Antibody Fv substitutions against replication termination protein

A tyrosine on a loop marked this site on the replication termination protein of Bacillus vallismortis, beside strands bearing both hydrophobic side chains and lysines. Every structure and outcome here was predicted by a model, and none was measured.

Target sequence: MKEEKRSSTGFLVKQRAFLKLYMITMTEQERLYGLKLLEVLRSEFKEIGFKPNHTEVYRSLHELLDDGILKQIKVKKEGAKLQEVVLYQFKDYEAAKLYKKQLKVELDRCKKLIEKALSDNF

Starting Fv: VH: QVQLVQSGAEVKKPGASVKVSCKAFGYTFTGSLMHWVRQAPGQGLEWVGWILPDEGVIKYAQKFQGRVTMTRDTSISTAYMELSRLRSDDTAVYYCARSPINSPNFPMDVWGQGTMVTVSS VL: DIQMTQSPSSVSASVGDRVTIACRASQDISNLLNWYQQRPGKAPQLLIYAASNLHSGVPSRFSGSGSGTDFTLTINSLQPEDFATYYCQQADLESVTFGGGTKLEIK

Here is the predicted structure of the unmutated complex.
């Protein structure tokens, strides 16, 4: 069954959408590079107990690449003539900004839902 | 105050090498890319390459591949560019310029004063 | 590599004039284009990043527009300090390239 597209009517933001948001921000900060992507993301959420798994992290990254939001750059470390690392930069920054803007609307709605539940029931 | 201060002018003969330094002040050196850009007399700007000081990650313009080496010493917040096998058409002002790491705009927002390198026989 | 073509290569204008400078990329670069000003004997200085965003401290008479392959720098009401050379630069970190420059001279 083909998954239907849903605009802003879902209950909560999907994990991949959430991870893409962080990857866009990490790219804006030039932190989305090299061999530590999973470790960095896990460190980001450590105190609230969210541990993104390898599959979801790299699927999220590949979706950003496939959608033409990001591109890969293969670069060399100083002095390590055979060692290459992968750096990511925006291919389409306007698309990235639009994604973040649209996701902020969804996140604001999710926040209100959670706050209402906490206020009404506790 | 953010600034980049480069080493002084150099006069070299063809076949020699030159190493230009660029010392960074007023910001976290490892948090920005450092570009090298040159400008021959009366000519436009030409990108030579960049280094990311944190990891020592580098990219050189294809034209300079094999002749340029970019390094840094993070303990003194200094980047270096070495160009070897100099020829007369390497005569130029060499600039260092930092680029904030938020890659979507990649602006070279702070430039060094430039280092004149003259290659003459 | 992405080729950046600037036009005109030079332009003469008077204080108070409105000037436009064009920059064309050989392929789609979205809005990843920066503009620099270089006064004689000085290092370049950033004016505009990501096609249309003014760098901190840049006067509002400067504006940038465009996306994809065609970009424009506009200077409204030229001032004496605006007579300089202007460069566009595409920001692909794989291979950074500058336009050939546009020299803005006093008429």
């Amino acid at each position: 069954m083909k998954e239907e597209k849903r605009s802003s009517t879902g209950f909560l933001v999907k994990q991949r959408a959430f991870l893409k948001l962080y990857m866009i921000t990490m790219t804006e900060q030039e932190r989305l590079y090299g061999l530590k992507l999973l470790e960095v993301l896990r460190s980001e959420f450590k105190e609230i107990g969210f541990k993104p798994n390898h599959t979801e992290v790299y699927r999220s990254l590949h979706e950003l690449l496939d959608d033409g939001i990001l591109k890969q750059i293969k670069v060399k470390k100083e002095g390590a003539k055979l060692q290459e690392v992968v750096l990511y930069q925006f291919k389409d920054y306007e698309a990235a900004k639009l994604y973040k803007k649209q996701l902020k609307v969804e996140l604001d709605r999710c926040k209100k839902l959670i706050e209402k539940a906490l206020s009404d029931n506790f | 105050q953010v600034q980049l201060v480069q080493s002084g002018a150099e006069v070299k003969k063809p076949g020699a090498s030159v190493k230009v330094s660029c010392k960074a002040f007023g910001y976290t050196f490892t948090g920005s890319l450092m570009h090298w850009v040159r400008q021959a007399p009366g000519q436009g700007l030409e990108w030579v390459g960049w280094i990311l000081p944190d990891e020592g990650v580098i990219k050189y313009a294809q034209k300079f591949q094999g002749r340029v080496t970019m390094t840094r010493d993070t303990s003194i917040s200094t980047a270096y560019m070495e160009l070897s096998r100099l020829r007369s058409d390497d005569t130029a002002v060499y600039y260092c310029a930092r680029s904030p790491i938020n890659s979507p705009n990649f602006p070279m927002d702070v430039w060094g004063q430039g280092t004149m390198v003259t290659v003459s026989s | 590599d992405i080729q950046m073509t600037q036009s005109p290569s030079s332009v003469s204008a008077s204080v108070g004039d409105r000037v436009t400078i064009a920059c064309r990329a050989s392929q789609d670069i979205s809005n990843l284009l920066n503009w620099y000003q270089q006064r004689p004997g000085k290092a370049p200085q950033l004016l505009i990043y990501a096609a249309s965003n003014l760098h901190s401290g840049v006067p509002s008479r400067f504006s940038g527009s465009g996306s994809g392959t065609d970009f424009t720098l506009t200077i409204n009401s030229l001032q004496p300090e605006d007579f300089a050379t202007y460069y566009c630069q595409q920001a692909d970190l794989e291979s950074v390239t500058f336009g050939g420059g546009t020299k803005l001279e006093i008429k």

Numbering is sequential along each chain, and binder residues are labelled VH or VL. Each step was made on, and compared with, the best design so far, and only improvements were carried forward.

Step 1. The substitutions were VH I101->Y + VL E94->F. The CDR-H3 isoleucine had grazed target E28, Q29 and E30, and the CDR-L3 glutamate had rested against target I73. Against the target, the pair made for a worse predicted binder. The complex could not be placed reliably, so crowding by either new ring was only a guess.

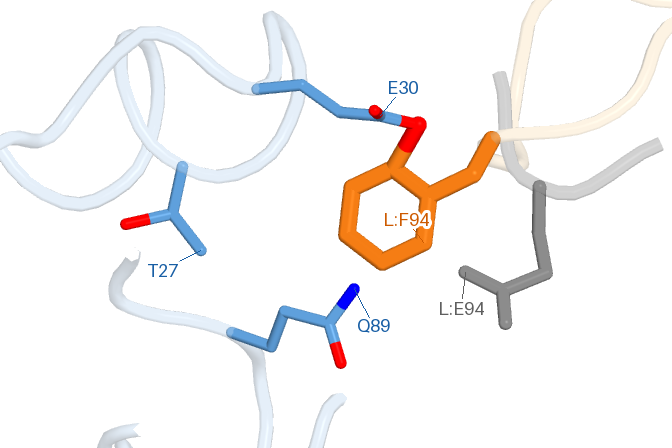
VL E94->F near target T27, E30 and Q89, with the old binder laid onto the new pose (old side chain gray, new orange, target blue). In every panel, a dashed line is a polar contact in that particular model; the discussion ignores those that don't recur across predictions.

Step 2. VH N102->Q + VL N31->R + VL A91->T + VL E94->G changed three loops. The first three residues had hydrogen bonded to target E28, E94 and Q89 respectively, and the last had touched target I73. The consequence was weakened predicted binding. No dependable pose emerged to show which substitution mattered.

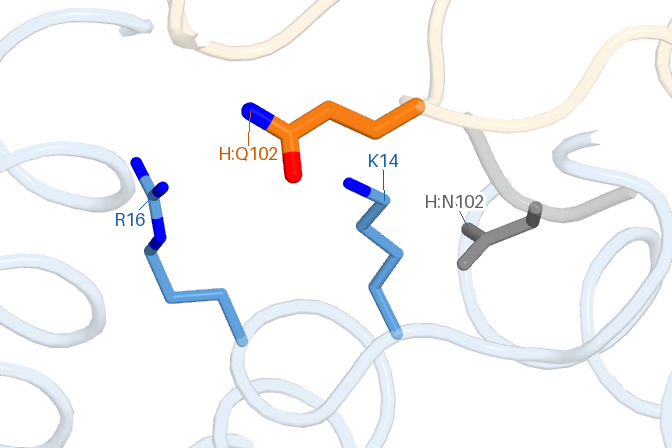
VH N102->Q with target K14 and R16, the old binder overlaid on the new pose.

Step 3. VL A91->Q + VL D92->N altered CDR-L3, where the alanine backbone had bonded to target Q89 and the aspartate had paired with target K71. Under these substitutions, predicted affinity held roughly steady. The pose was uncertain, though, so this was weak evidence that the salt bridge was dispensable.

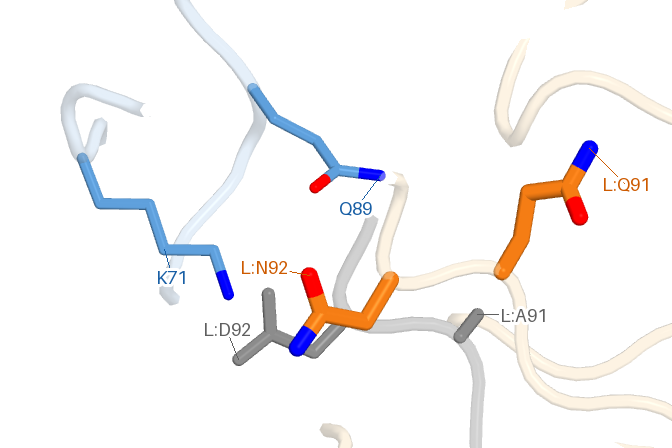
VL D92->N + VL A91->Q with target K71 and Q89.

Step 4. VH N105->Y + VH F106->K fell in CDR-H3. The asparagine had made no lasting contact, and the phenylalanine had only brushed target E30 and Q89. Introducing the pair raised predicted affinity, and both were kept. VH Y105 lay against target Y93, while VH K106 formed a salt bridge with target E30. An aromatic partner for the ring and a positive charge for the acid probably outweighed some lost CDR-H2 packing, although their shares could not be separated.

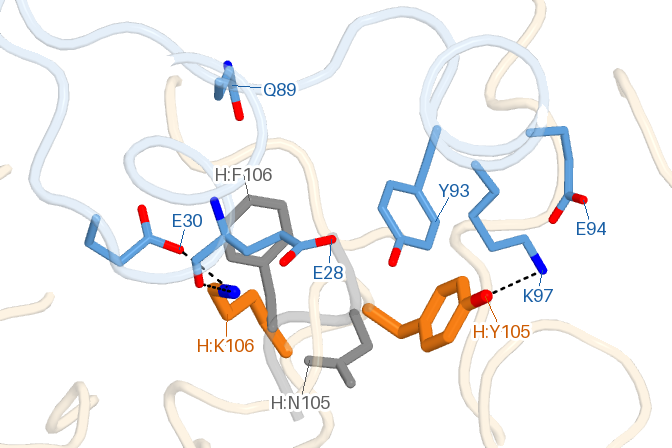
VH F106->K + VH N105->Y among target E30, Q89 and Y93.

Step 5. Next came VH V57->F + VH I58->T + VH S103->N. In CDR-H2, the valine had touched target V75, and the isoleucine had packed against target K76 and paired with its backbone; the CDR-H3 serine had no regular partner. The set was an upgrade to modelled binding and was retained. VH F57 spanned target Y33, V75, K77 and V85, VH T58 added a hydrogen bond to the target K76 backbone, and VH N103 stayed free. Fuller coverage of the hydrophobic patch and a better secured strand edge plausibly contributed.

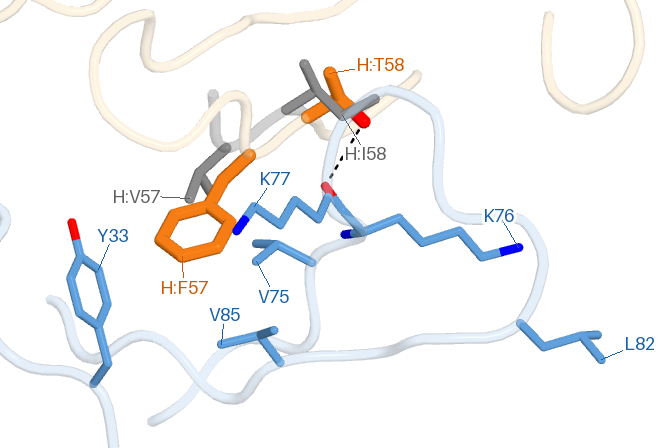
VH V57->F + VH I58->T beside target Y33, V75, K76, K77 and V85.

Step 6. VH L52->N + VH G56->E replaced a leucine lying against target E30 and a glycine paired with the backbone of target E78. This made for an essentially unchanged binder in the prediction. VH N52 lost contact, whereas VH E56 kept the backbone bond and packed against target E78. That bond evidently did not require glycine, and gains and losses may have cancelled.

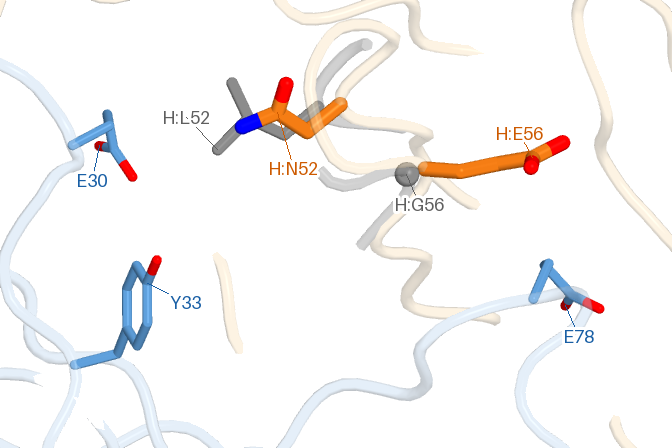
VH G56->E + VH L52->N with target E30, Y33 and E78.

Step 7. VH F57->L + VL A91->N exchanged the ring covering target Y33, V75, K77 and V85, along with an alanine just reaching target Q89. The predicted consequence was preserved binding. VH L57 covered the same residues, and VL N91 found no stable partner. The patch seemed to accept a sizeable hydrophobic group whether or not it was aromatic.

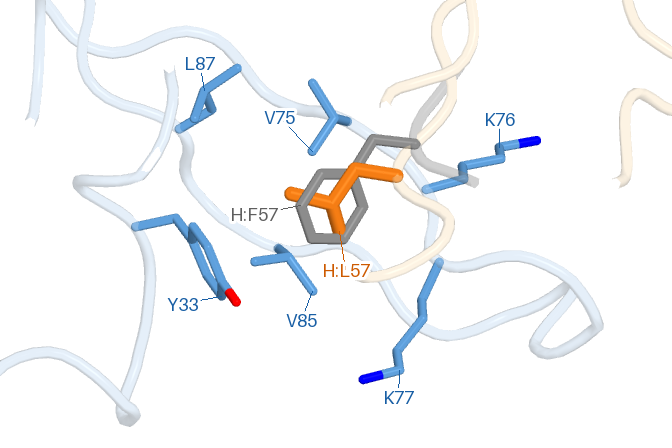
VH F57->L against target Y33, V75, K77 and V85.

Step 8. VL L93->Q + VL E94->M changed CDR-L3, where the leucine backbone had bonded to target Q89 and the glutamate had leaned on target I73. Under this pair, computed affinity went down sharply. There was no trustworthy pose, so the contacts could not explain the drop.

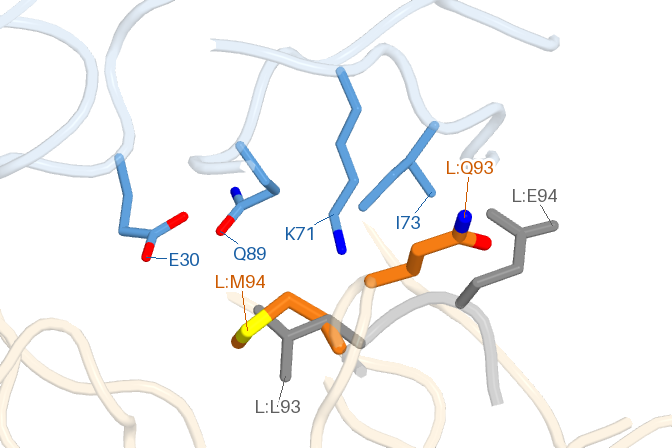
VL E94->M + VL L93->Q near target K71, I73 and Q89, the old binder overlaid on the new pose.

Step 9. VH P104->G, made alone, removed a CDR-H3 proline nestled against target E28, F90 and Y93. Introducing it raised predicted affinity, and it was carried forward. The glycine backbone hydrogen bonded to target Y93, VH Y105 reached target E94, and VH K106 bonded to the backbone of target T27. Glycine has the amide hydrogen and flexibility that proline lacks, which probably let the loop settle differently and repay the lost packing.

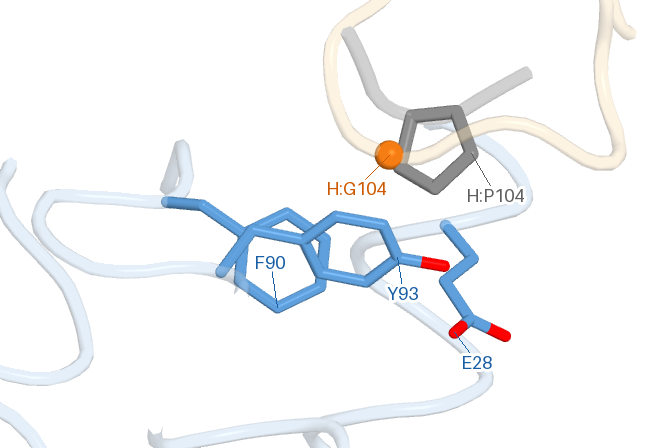
VH P104->G with target E28, F90 and Y93.

Step 10. The substitutions were VH G56->N + VH K106->L + VL L93->H. The glycine had paired with target E78, the lysine had bridged to target E30 and bonded to target T27 and Q89, and the leucine had touched target Q89. This was a large downgrade to predicted binding. VH N56 and VL H93 both gained hydrogen bonds, but VH L106 scarcely reached target E30, and the salt bridge from VH R72 to target E78 also vanished. Lost charge pairing was a likely cause, though the histidine may have contributed.

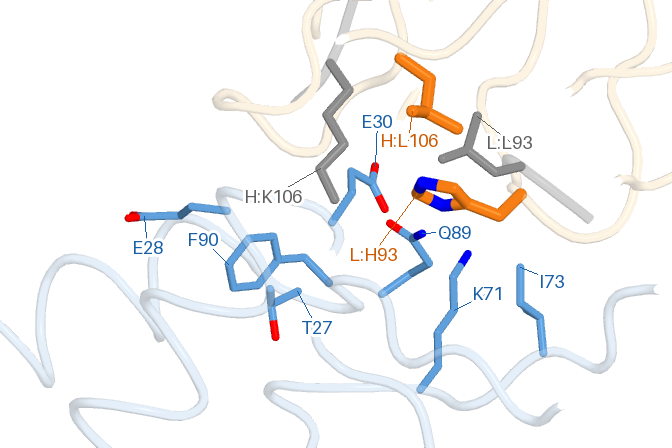
VL L93->H + VH K106->L among target T27, E30, I73 and Q89.

Step 11. In VH E55->H + VH N102->G + VL L32->N + VL A91->S, only the glutamate had held steady contacts, engaging target Y33 and forming a salt bridge with target K77. The combination made for a better predicted binder and became the best design so far. VH H55 kept the hydrogen bond and packing with target Y33 but not the bridge. VH G102 paired with the target E28 backbone, VL N32 grazed target K91, and VL S91 stayed free. A better seated CDR-H3 was one plausible explanation, since VH I101 and VH Y105 also gained contacts.

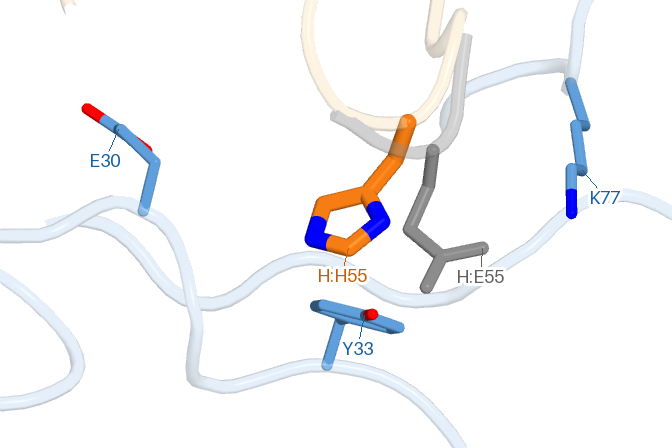
VH E55->H beside target E30, Y33 and K77.

Step 12. VH H55->Y + VL L93->Y replaced the histidine bonded to target Y33 and the leucine resting on target Q89. The consequence was greatly weakened modelled binding. VH Y55 packed against target R31 and Y33 without the hydrogen bond, and VL Y93 extended to target E30. Meanwhile VH K106 lost its packing there and VH G104 its bond to target Y93, suggesting that the added bulk disturbed CDR-H3.

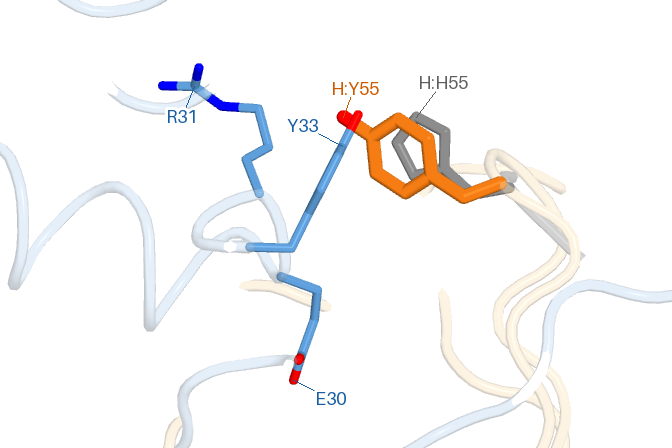
VH H55->Y with target E30, R31 and Y33.

Step 13. VH H55->I + VH G56->H changed neighbours that had hydrogen bonded to target Y33 and the target E78 backbone, respectively. Under these substitutions, predicted affinity went down. VH I55 touched target Y33 and K77 but offered no side-chain hydrogen bond. VH H56 kept the backbone pairing and pressed against target E78, which lost its contacts with framework residues VH T71 and VH R72. Either polar loss could have mattered.

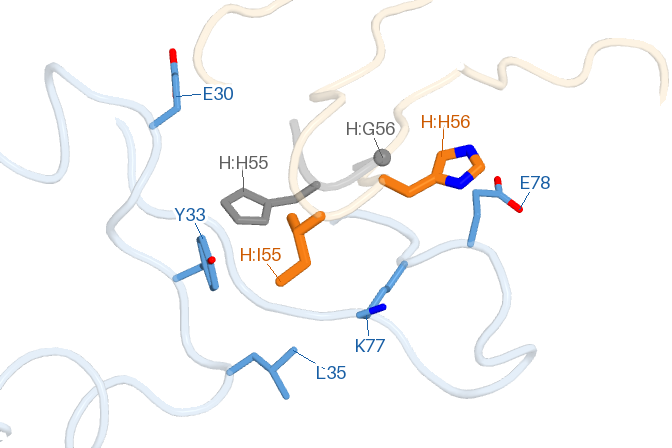
VH H55->I + VH G56->H near target Y33, K77 and E78.

Step 14. VH H55->L + VH F57->L + VH G102->R + VL E94->D affected, in order, the hydrogen bond to target Y33, the cover over target V75 and V85, the pairing with target E28 and the packing against target I73. Introducing them lowered expected affinity. The leucines and aspartate retained much of the packing, but VH R102 made no lasting contact and VH G104 lost its bond to target Y93. Disruption of the CDR-H3 backbone contacts seemed a reasonable, though unisolated, cause.

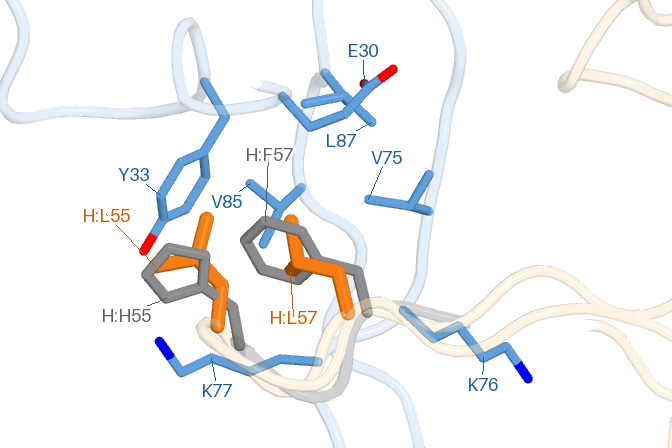
VH F57->L + VH H55->L against target Y33, V75, K77 and V85.

Step 15. VH H55->L + VH T58->I + VH G104->P + VH K106->H replaced residues hydrogen bonded to target Y33, K76 and Y93, and the lysine paired with target E30. The set was about neutral for predicted binding. VH L55 still touched target Y33, VH I58 kept the backbone pairing, VH P104 packed against target F90 and Y93, and VH H106 hydrogen bonded to target E30. With the acid still given a polar partner, new packing may have offset the lost bonds.

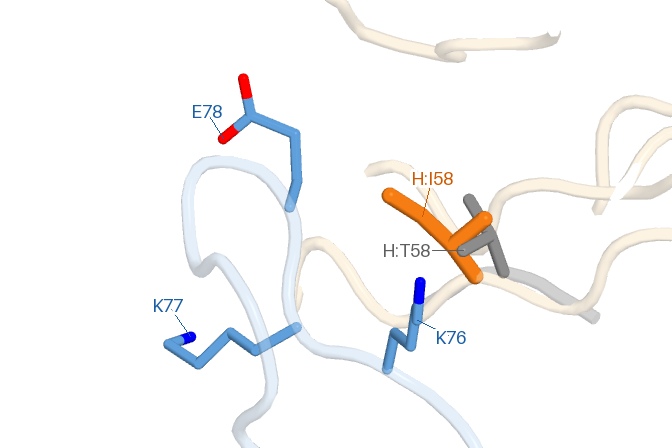
VH T58->I alongside target K76, K77 and E78.

Step 16. VH L33->Y + VL S30->I changed CDR-H1 and CDR-L1 residues that had no steady hold on the target at this stage. The pair made for a better computed binder and was kept. VH Y33 hydrogen bonded to target E30 and Q89, VL I30 lay against target K91 and D92, and VL N32 gained a bond to the target K91 backbone. Both larger side chains apparently reached underused surface, and either could have driven the gain.

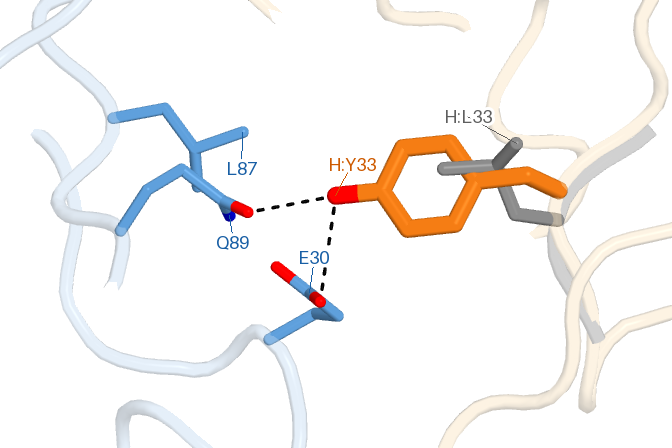
VH L33->Y with target E30, L87 and Q89.

Step 17. VH I101->V + VL E94->D shortened an isoleucine touching target Q29 and E30 and a glutamate touching target I73. The predicted consequence was preserved binding. VH V101 fell out of contact, while VL D94 still reached target I73. The isoleucine's packing was perhaps minor, or was balanced by new contacts with target L87.

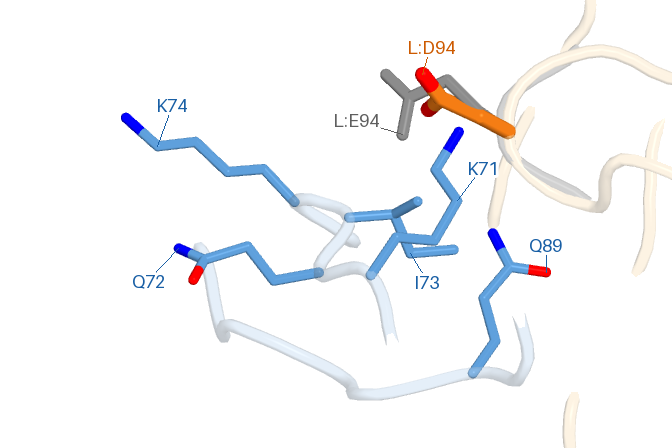
VL E94->D near target K71, I73, K74 and Q89.

Step 18. VL E94->D was then made alone, at the residue lying against target I73. Under it, modelled affinity held steady. The aspartate kept that contact, suggesting that either length of acidic side chain would serve.

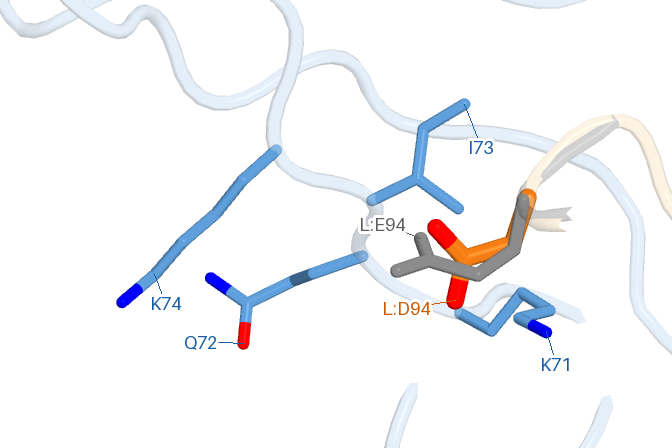
VL E94->D beside target K71, Q72, I73 and K74.

Step 19. The substitutions were VH G31->D + VH H55->E + VH T58->I + VL E94->D. The glycine had been free, the histidine had engaged target E30 and Y33, the threonine target K76 and E78, and the glutamate target I73. Introducing the set kept predicted affinity about level. VH D31 found no partner, VH E55 hydrogen bonded to target Y33, VH I58 preserved the backbone pairing, and VL D94 stayed on target I73. The main interactions survived, which probably explained the tolerance.

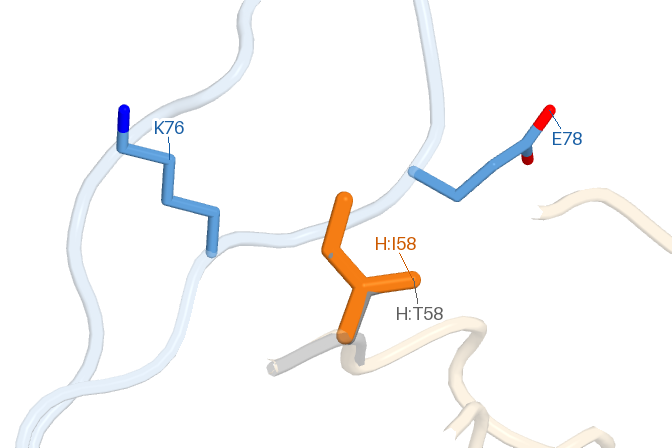
VH T58->I with target K76 and E78.

The best design overall came from step 16 and combined the substitutions of steps 4, 5, 9, 11 and 16. It was predicted to bind far better than the start, with a confidently modelled interface.

Final Fv: VH: QVQLVQSGAEVKKPGASVKVSCKAFGYTFTGSYMHWVRQAPGQGLEWVGWILPDHGFTKYAQKFQGRVTMTRDTSISTAYMELSRLRSDDTAVYYCARSPIGNGYKPMDVWGQGTMVTVSS VL: DIQMTQSPSSVSASVGDRVTIACRASQDIINNLNWYQQRPGKAPQLLIYAASNLHSGVPSRFSGSGSGTDFTLTINSLQPEDFATYYCQQSDLESVTFGGGTKLEIK

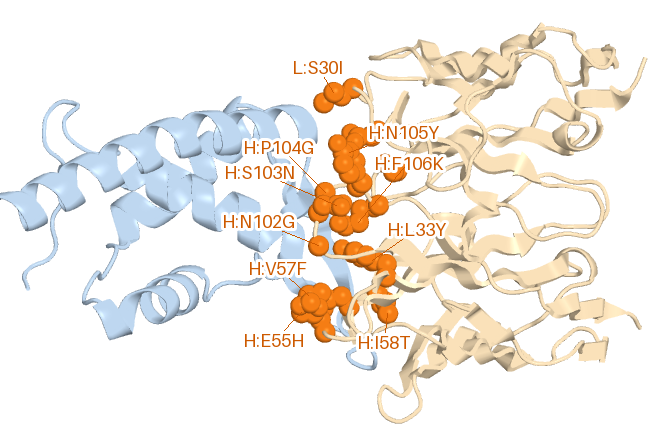
The final complex, with the target pale blue, the binder pale orange and side chains that differ from the start as orange spheres.

The predictions favored polar partners around target E30: lysine at VH 106 and tyrosine at VH 33, each introduced alongside another substitution. Histidine at VH 106 was tolerated in combination, whereas leucine accompanied a large loss. They also favored a sizeable hydrophobic residue at VH 57 over target Y33, V75 and V85, with histidine or glutamate at VH 55 beside that tyrosine.

Backbone bonds carried much of the remaining interface. VH 56 and VH 58 paired with target E78 and K76, supported by the VH R72 salt bridge, while glycines at VH 102 and VH 104 bonded to target E28 and Y93. Of all the retained substitutions, only VH P104->G was tested alone. The favored design also set VH Y105 against target Y93, VL I30 against target K91 and D92, and VL D92 opposite target K71, with either acid acceptable at VL 94.

The predictions argued against long side chains at VH 102, non-acidic residues at VL 94 and, above all, replacing VL L93. Every set that changed that leucine fared far worse, although its own modest contacts did not explain why. These cautions all rested on combined substitutions, so the choices best supported by the models were glycine at VH 102, leucine at VL 93 and an acid at VL 94.